# A nanobody against a DUF7673 domain-containing protein

The target, a DUF7673 domain-containing protein or one domain of it: MPEDQLKNTLDELFQYQTERPAIRKAGIDALVRLVPVALRDTGQSGVVARFLLGLYNGPAHPFDLTELRRLDVGLFDDFIAVLRLDNTPEQEVHTYLPNGDAIWQELRGNWA

The starting nanobody: EVQLVESGGGLVQAGGSLRLSCVASGITVETAFLAWYRQPPGNERDWVATIYDDTTLYADSVKGRFTVSRDNAKNTLYLQMNSLEPEDTATYYCWDALKKIWGQGTLVTVSS

Predicted complex (target, then binder):
């Protein structure tokens, strides 16, 4: 029993280490795709902006989950990739991008 | 003042290549959040490629044929377009996401 629990913990740690680089890359690529969408003035810009702001400051920017139903498939997949990245928080979402503070400041100015 | 000026468009036969340039002033291309868009005749602007930090991303329709790059010494963004198809006919724009500035565009016509 204790040996089985130790083995399971070690297995989980190895799986995390193996998967994390791919999850991080996919999440950062998704952020790079999403930021320009959020900073444009198109039909889905507001949904994307509210999502990104909600990850930064949830209490200030609550996100309506039913808005996910309105996303194009590619944008939905990008949201999922970012959520996988942020689900095990290594750092604040905006710090994954160079100049992230400036990016989120612009998002707040447009959509706050 | 931020300015983006595209050049290098023209008439080319299908299968040919062109390299577009976007000369920037008022921003530093090395650290900027830049993208290429294109607007086919009578259609909306479609995303083509993004370059930000070490990340380059491409629309599926151009992946493998187009390459975005930059020359930091000339403060210039490039789009290398190979294996051009008639469907690539469009006005091509560079865009700075944070400054929300578009270039004037450069026309690419691909004849069959």
């Amino acid at each position: 029993m204790p040996e089985d629990q130790l083995k399971n913990t070690l297995d989980e740690l190895f799986q995390y280490q193996t998967e994390r680089p791919a999850i991080r890359k996919a999440g950062i690529d998704a952020l790079v795709r999403l930021v320009p969408v959020a900073l444009r003035d198109t039909g889905q810009s507001g949904v994307v902006a509210r999502f990104l702001l909600g990850l930064y400051n949830g209490p200030a920017h609550p996100f309506d989950l039913t808005e996910l139903r309105r996303l194009d498939v590619g944008l939905f997949d990008d949201f999922i990739a970012v959520l996988r990245l942020d689900n095990t928080p290594e750092q604040e979402v905006h710090t994954y991008l160079p100049n992230g503070d400036a990016i989120w400041q612009e998002l707040r100015g447009n959509w706050a | 003042e931020v300015q983006l000026v595209e050049s290098g468009g023209g008439l080319v036969q299908a299968g040919g290549s062109l390299r577009l340039s976007c000369v920037a002033s008022g921003i530093t291309v090395e650290t900027a959040f830049l993208a290429w868009y294109r607007q086919p005749p009578g259609n909306e602007r479609d995303w083509v490629a993004t370059i930000y930090d070490d990340t380059t991303l491409y629309a599926d329709s151009v992946k493998g044929r187009f390459t975005v790059s930059r020359d930091n010494a000339k403060n210039t963004l490039y789009l290398q377009m190979n294996s051009l198809e008639p469907e690539d006919t469009a006005t091509y724009y560079c865009w700075d996401a944070l400054k929300k500035i578009w270039g004037q565009g450069t026309l690419v016509t691909v004849s069959s």

The target's site combines helical residues from Ile28 to Leu39 and from Ala102 to Asn110 with loop residues Arg40, Leu97, Pro98 and Asn99. Numbering is sequential along each chain rather than by an antibody scheme, and CDR1 to CDR3 are the nanobody's binding loops.

All structures and binding outcomes here are computer predictions, not measurements. Each round edits the nanobody and compares the result with the best design so far.

## CDR3 and CDR2 along the helices

Round 1. Leu98 in CDR3 rests against target Ile103. Would Leu98Gly leave binding unaffected?

Prediction: No, binding falls sharply, and the complex cannot be modelled with confidence. Glycine removes the hydrophobic side chain and may also loosen the loop.

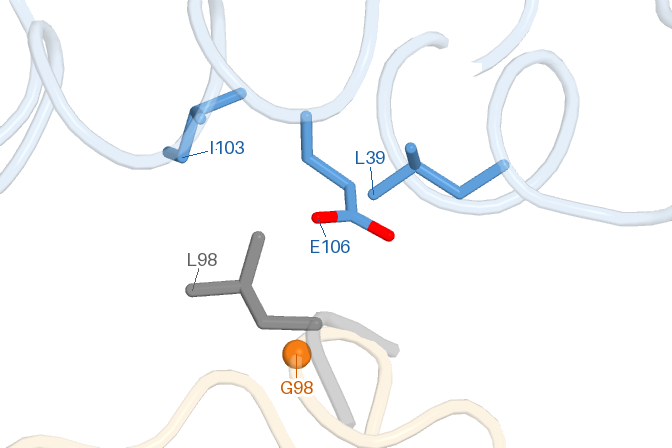
Leu98Gly, laid onto the earlier pose, with the old side chain gray, the new residue orange and target Leu39, Ile103 and Glu106 blue. Dashes in these pictures mark polar contacts in a single prediction; the description keeps to bonds found in a majority of the models.

Round 2. Thr50 in CDR2 only grazes target Val32. Would Thr50Pro disrupt binding?

Prediction: Yes, severely, and no reliable pose emerges. So light a contact hardly explains this. Threonine may instead support the local fold, which proline, with its rigid ring and no backbone NH, could distort.

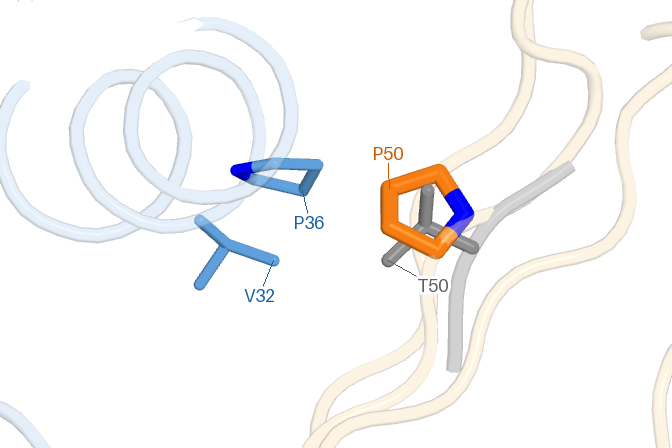
Thr50Pro with target Val32 and Pro36.

Round 3. Leu57 in CDR2 lies against target Asp29, Val32 and Arg33. Which binds more strongly, Leu57Gln or the best design so far?

Prediction: The best design so far. Glutamine keeps Val32 and Arg33 but loses Asp29, and a new backbone hydrogen bond between binder Thr31 and target Asn99 does not compensate. A polar amide probably suits this spot less than a compact hydrocarbon.

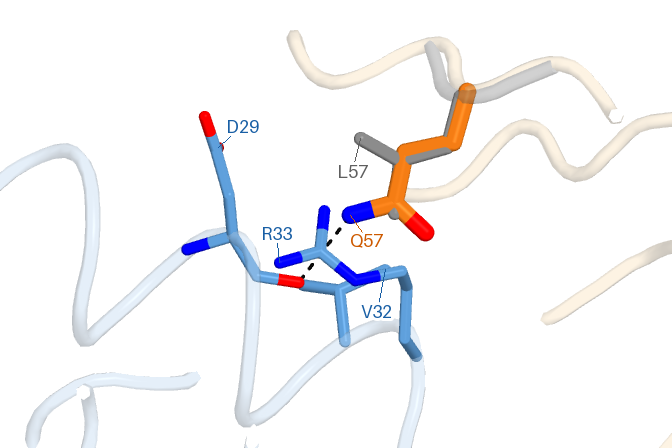
Leu57Gln with target Asp29, Val32 and Arg33.

Round 4. Trp95 in CDR3 spans target Pro36, Leu39 and Arg40. Is binding indifferent to Trp95Val?

Prediction: No, it drops steeply, leaving the nanobody's placement uncertain. Valine is presumably too small to cover the surface that the broad indole ring does.

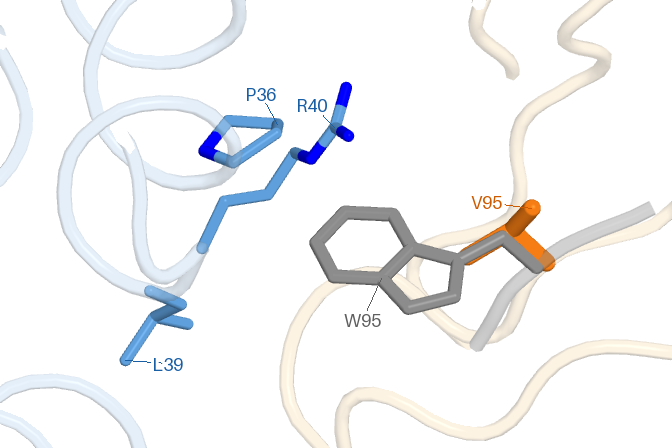
Trp95Val, laid onto the earlier pose, with target Pro36, Leu39 and Arg40.

Round 5. Leu98 still meets target Ile103. Would its isomer, in Leu98Ile, impair binding?

Prediction: Yes, binding weakens. Isoleucine also touches Ile103, so the contacts give no explanation. Branching next to the backbone may fit this loop poorly.

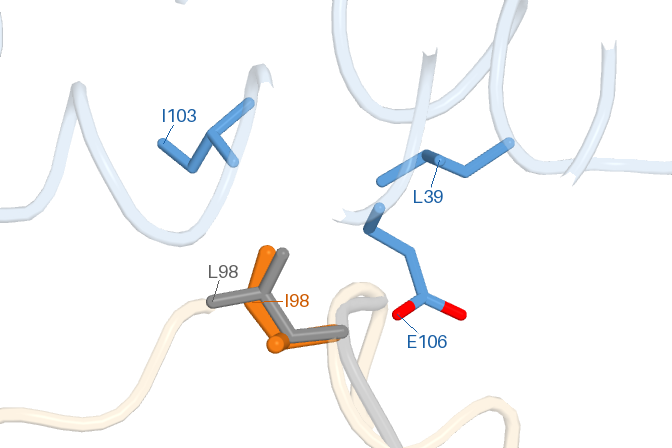
Leu98Ile with target Leu39, Ile103 and Glu106.

Round 6. Lys100 in CDR3 leans on target Leu39 and Glu106, forms a salt bridge with Glu106 and hydrogen-bonds to Asn110. How does Lys100Ala rank against the best design so far?

Prediction: Far lower, with no dependable binding arrangement. Alanine gives up both the long carbon chain and the charged tip, and either loss could matter.

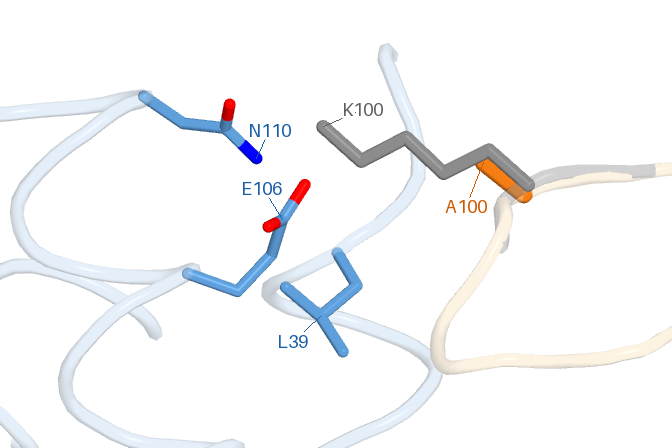
Lys100Ala, laid onto the earlier pose, with target Leu39, Glu106 and Asn110.

## CDR1 and CDR2 near the target's loop

Round 7. Thr31 in CDR1 brushes target Asn99. Does binding stay the same with Thr31Leu?

Prediction: No, it declines. Leucine makes equally little contact, so the cause is unclear. A larger nonpolar group may sit poorly at this polar edge.

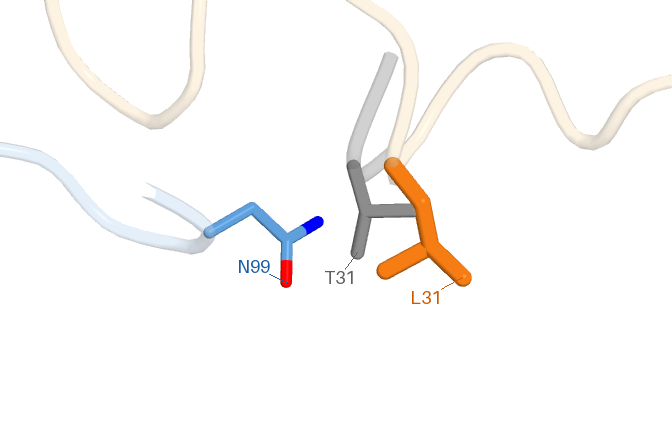
Thr31Leu with target Asn99.

Round 8. Tyr52 in CDR2 nestles against target Val32, Leu97 and Pro98. Would Tyr52Trp harm binding?

Prediction: Yes, greatly, and the modelled pose becomes unreliable. Tryptophan is aromatic too, but it is wider and lacks the hydroxyl, so it may not fit the same niche.

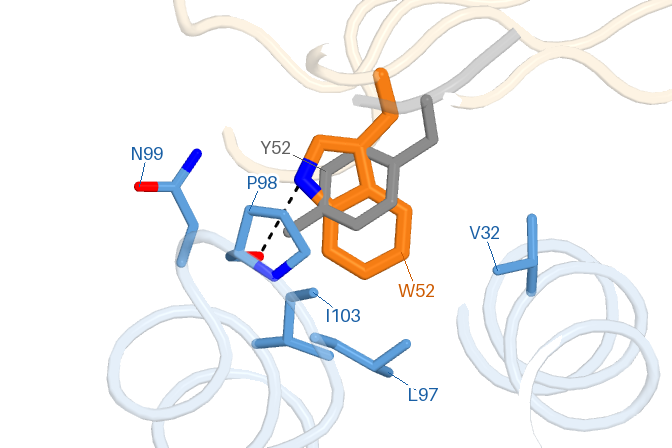
Tyr52Trp with target Val32, Leu97, Pro98, Asn99 and Ile103.

Round 9. Back in CDR3, Leu98 contacts target Ile103. Which is stronger, Leu98Val or the best design so far?

Prediction: The best design so far, by a wide margin, and the variant has no convincing pose. Valine branches early like isoleucine and is shorter still, suggesting that reach matters.

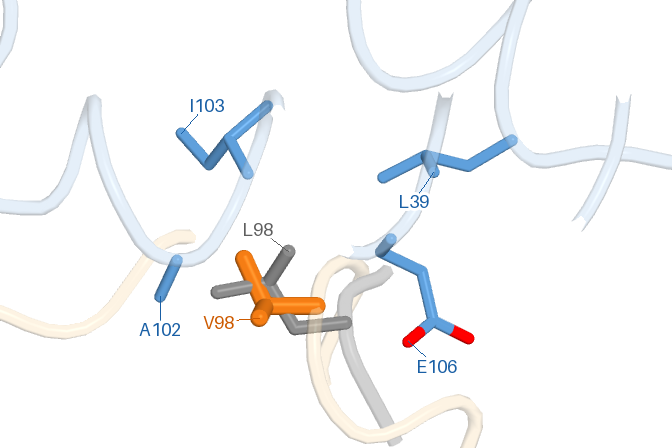
Leu98Val with target Leu39, Ala102, Ile103 and Glu106.

Round 10. Phe33 in CDR1 covers target Val32, Val35, Pro36 and Ile103. Would Phe33Trp leave binding as it is?

Prediction: No, binding decreases. Tryptophan keeps those contacts and adds target Leu97, while binder Tyr52 gains a hydrogen bond to target Asn99. However, binder Lys100 loses its bond to target Asn110, so the larger ring may nudge the interface out of register.

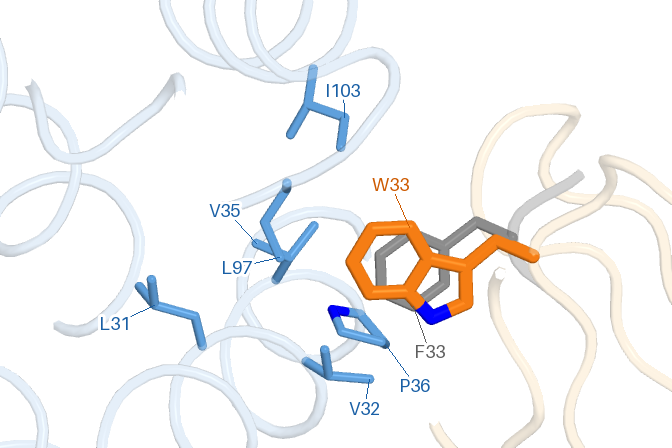
Phe33Trp with target Leu31, Val32, Val35, Pro36, Leu97 and Ile103.

Round 11. Tyr52 still sits against target Val32, Leu97 and Pro98. Is Tyr52Leu disruptive?

Prediction: Yes, binding is much weaker, and no trustworthy complex is found. With both a larger and a smaller replacement faring badly, this position seems to need more than hydrophobic bulk.

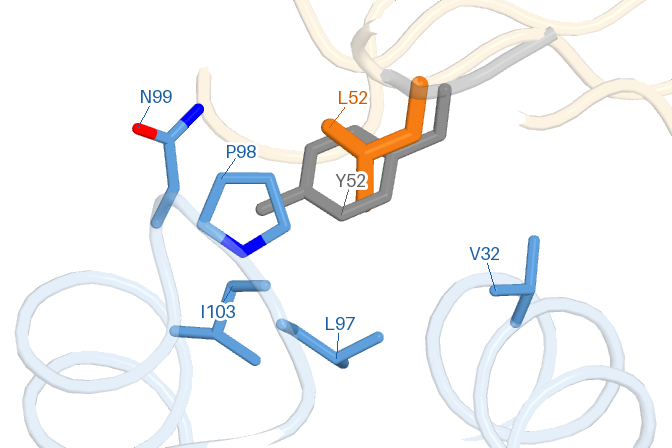
Tyr52Leu with target Val32, Leu97, Pro98, Asn99 and Ile103.

## CDR3 beside Leu39 and Ile103

Round 12. Ala97 in CDR3 lightly touches target Pro36 and Leu39. Does Ala97Asn or the best design so far bind more tightly?

Prediction: The best design so far, by a long way, with the variant's position left in doubt. Asparagine probably crowds a polar group into a small nonpolar space.

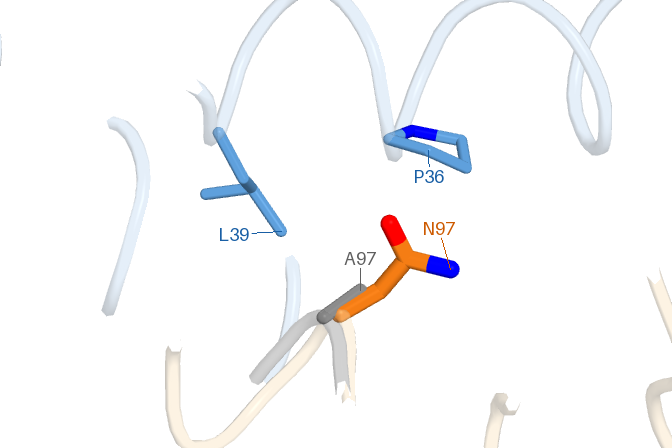
Ala97Asn, laid onto the earlier pose, with target Pro36 and Leu39.

Round 13. Leu98 has target Ile103 as its partner. Would Leu98Met leave binding unchanged?

Prediction: No, binding rises, and this becomes the best design so far. Methionine keeps Ile103 and also reaches target Ala102 and Glu106. Its long, flexible, unbranched chain probably follows the helix in a way that glycine and the branched residues cannot.

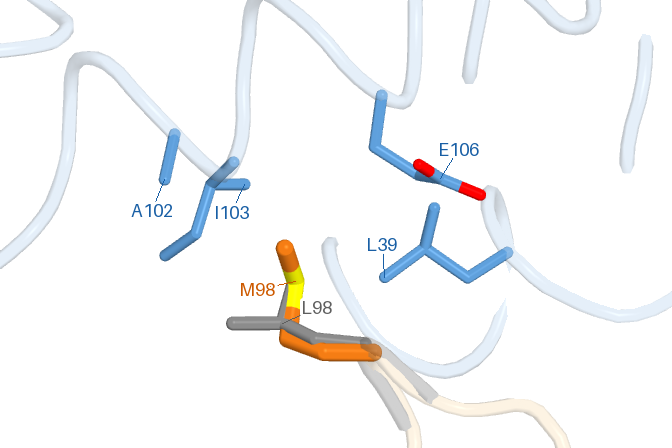
Leu98Met with target Leu39, Ala102, Ile103 and Glu106.

## CDR2 and CDR1 around Val32 and Pro98

Round 14. In the design now carrying Met98, Leu57 adjoins target Asp29, Val32 and Arg33. Would Leu57Phe disrupt binding?

Prediction: Yes, badly, and the model offers no secure pose. A rigid ring may be too bulky this close to the helix.

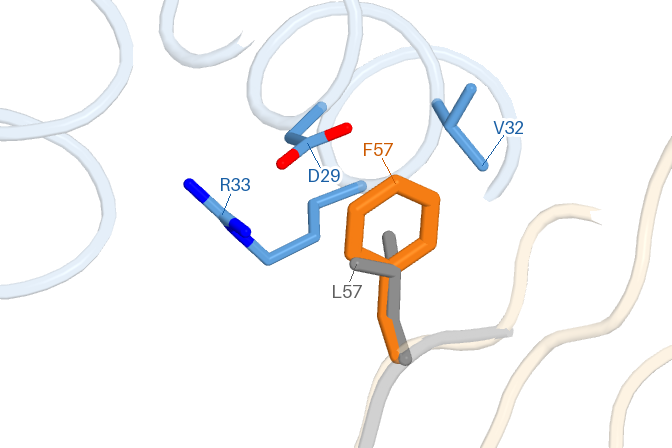
Leu57Phe with target Asp29, Val32 and Arg33.

Round 15. Asp53 in CDR2 rests on target Pro98. Which binds more strongly, Asp53Phe or the best design so far?

Prediction: The variant, so Phe53 is carried forward alongside Met98. Phenylalanine touches the same proline, and an aromatic face probably suits that nonpolar ring better than a carboxylate does. Neighboring binder Tyr52 loses contact with target Val32 and Leu97.

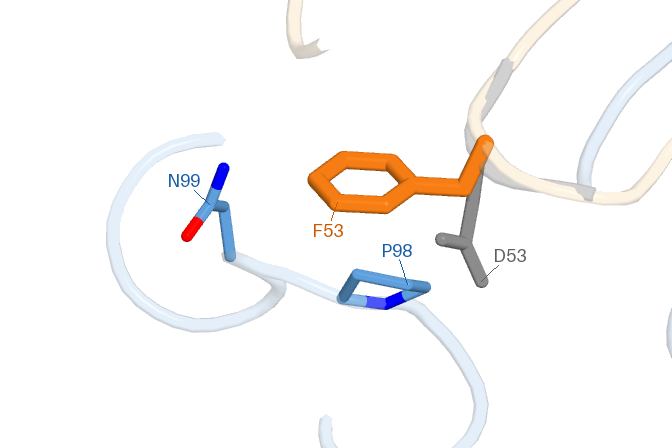
Asp53Phe with target Pro98 and Asn99.

Round 16. Tyr52 now lies against target Pro98 and Ile103 and hydrogen-bonds to the Pro98 backbone. Is binding unaffected by Tyr52Phe?

Prediction: No, it drops heavily. Phenylalanine keeps both packing partners and adds target Val32, but the hydrogen bond is gone. Binder Phe53 gains target Asn99, while target Leu39 exchanges binder Lys100 for Trp95. The hydroxyl, absent from every replacement tried here, is the likely anchor.

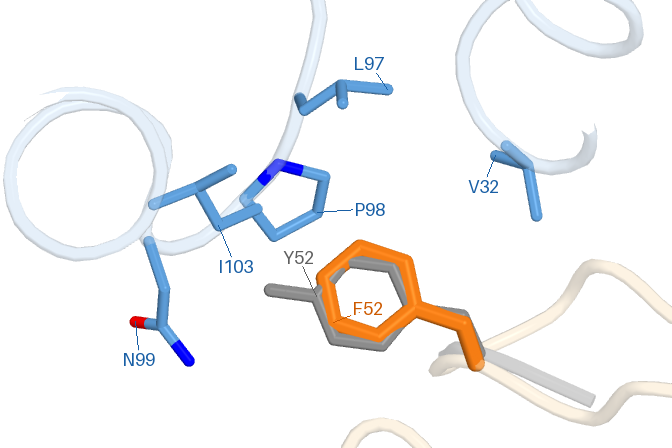
Tyr52Phe with target Val32, Leu97, Pro98, Asn99 and Ile103.

Round 17. Thr50 remains in faint contact with target Val32. Would Thr50Ala damage binding?

Prediction: Yes, substantially. Alanine has no lasting contact with the target, but that small change does not account for the drop. As with proline, the loss of threonine may unsettle the surrounding binder structure.

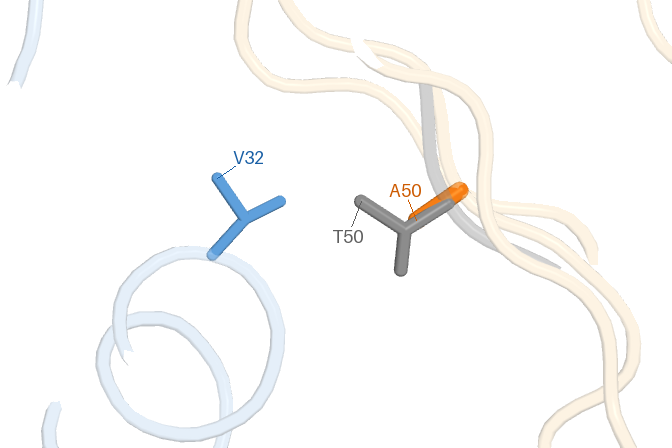
Thr50Ala with target Val32.

Round 18. Leu57 currently touches target Asp29 and Val32. How does Leu57Val compare with the best design so far?

Prediction: It binds more strongly, and Val57 joins Phe53 and Met98. Valine meets target Asp29 and Arg33. Binder Thr50, Thr55 and Trp95 gain packing on target Val32, Asp29 and Leu39, respectively. A small nonpolar residue may let the surfaces settle closer than leucine, glutamine or phenylalanine allows.

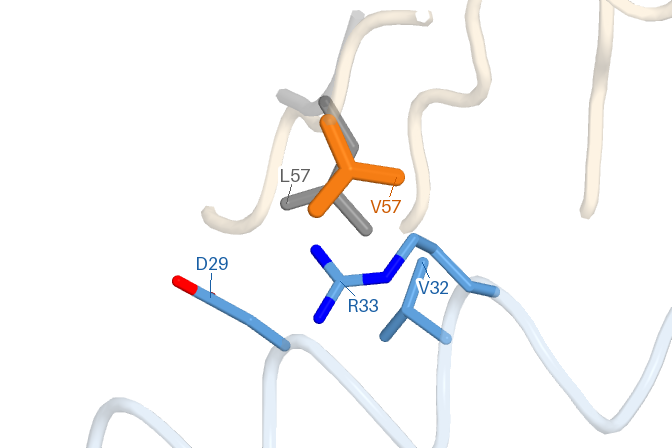
Leu57Val with target Asp29, Val32 and Arg33.

Round 19. Phe33 continues to cover target Val32, Val35, Pro36 and Ile103. Would Phe33Leu leave binding unaffected?

Prediction: Yes, essentially, and the best design so far keeps Phe33. Leucine retains only Pro36, so the contacts do not explain the tie. This position may tolerate shrinking better than enlargement.

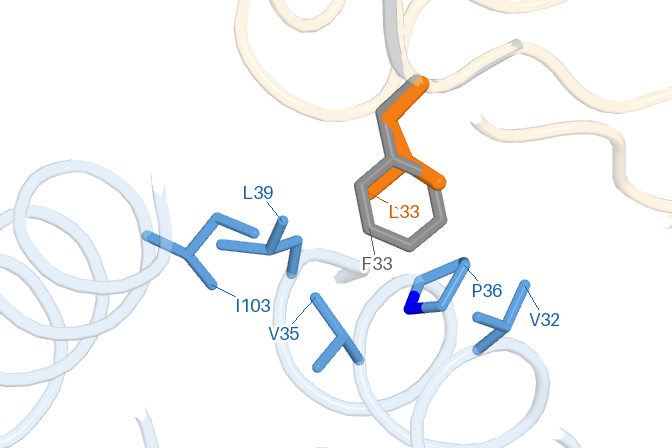
Phe33Leu with target Val32, Val35, Pro36, Leu39 and Ile103.

## The whole interface

The best design overall combines Leu98Met, Asp53Phe and Leu57Val. It is predicted to bind far more strongly than the starting nanobody, with a confidently modelled interface.

Its sequence: EVQLVESGGGLVQAGGSLRLSCVASGITVETAFLAWYRQPPGNERDWVATIYFDTTVYADSVKGRFTVSRDNAKNTLYLQMNSLEPEDTATYYCWDAMKKIWGQGTLVTVSS

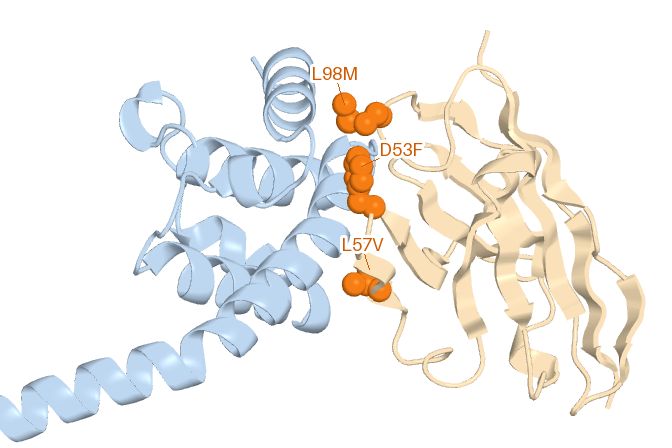
The final complex, with the target pale blue, the binder pale orange and the side chains that differ from the start as orange spheres.

The predictions favor a closely fitted nonpolar surface held by specific polar anchors. In CDR3, that means broad Trp95 over target Pro36, Leu39 and Arg40, small Ala97 beside target Pro36, and long, unbranched Met98 along target Ile103 and Glu106. Lys100 supplies reach and positive charge for target Glu106 and Asn110.

In CDR2, they favor Tyr52 with its hydroxyl for the target's Pro98 backbone, aromatic Phe53 against that proline, and compact Val57 by target Asp29 and Arg33. Thr50 and CDR1's Thr31 are worth keeping despite modest contacts, while binder position 33 accepts phenylalanine or leucine.

On the binder, the predictions argue against tryptophan at 33, bulky or polar residues at 57, asparagine at 97, glycine or early branching at 98, and any trimming of Tyr52, Trp95 or Lys100.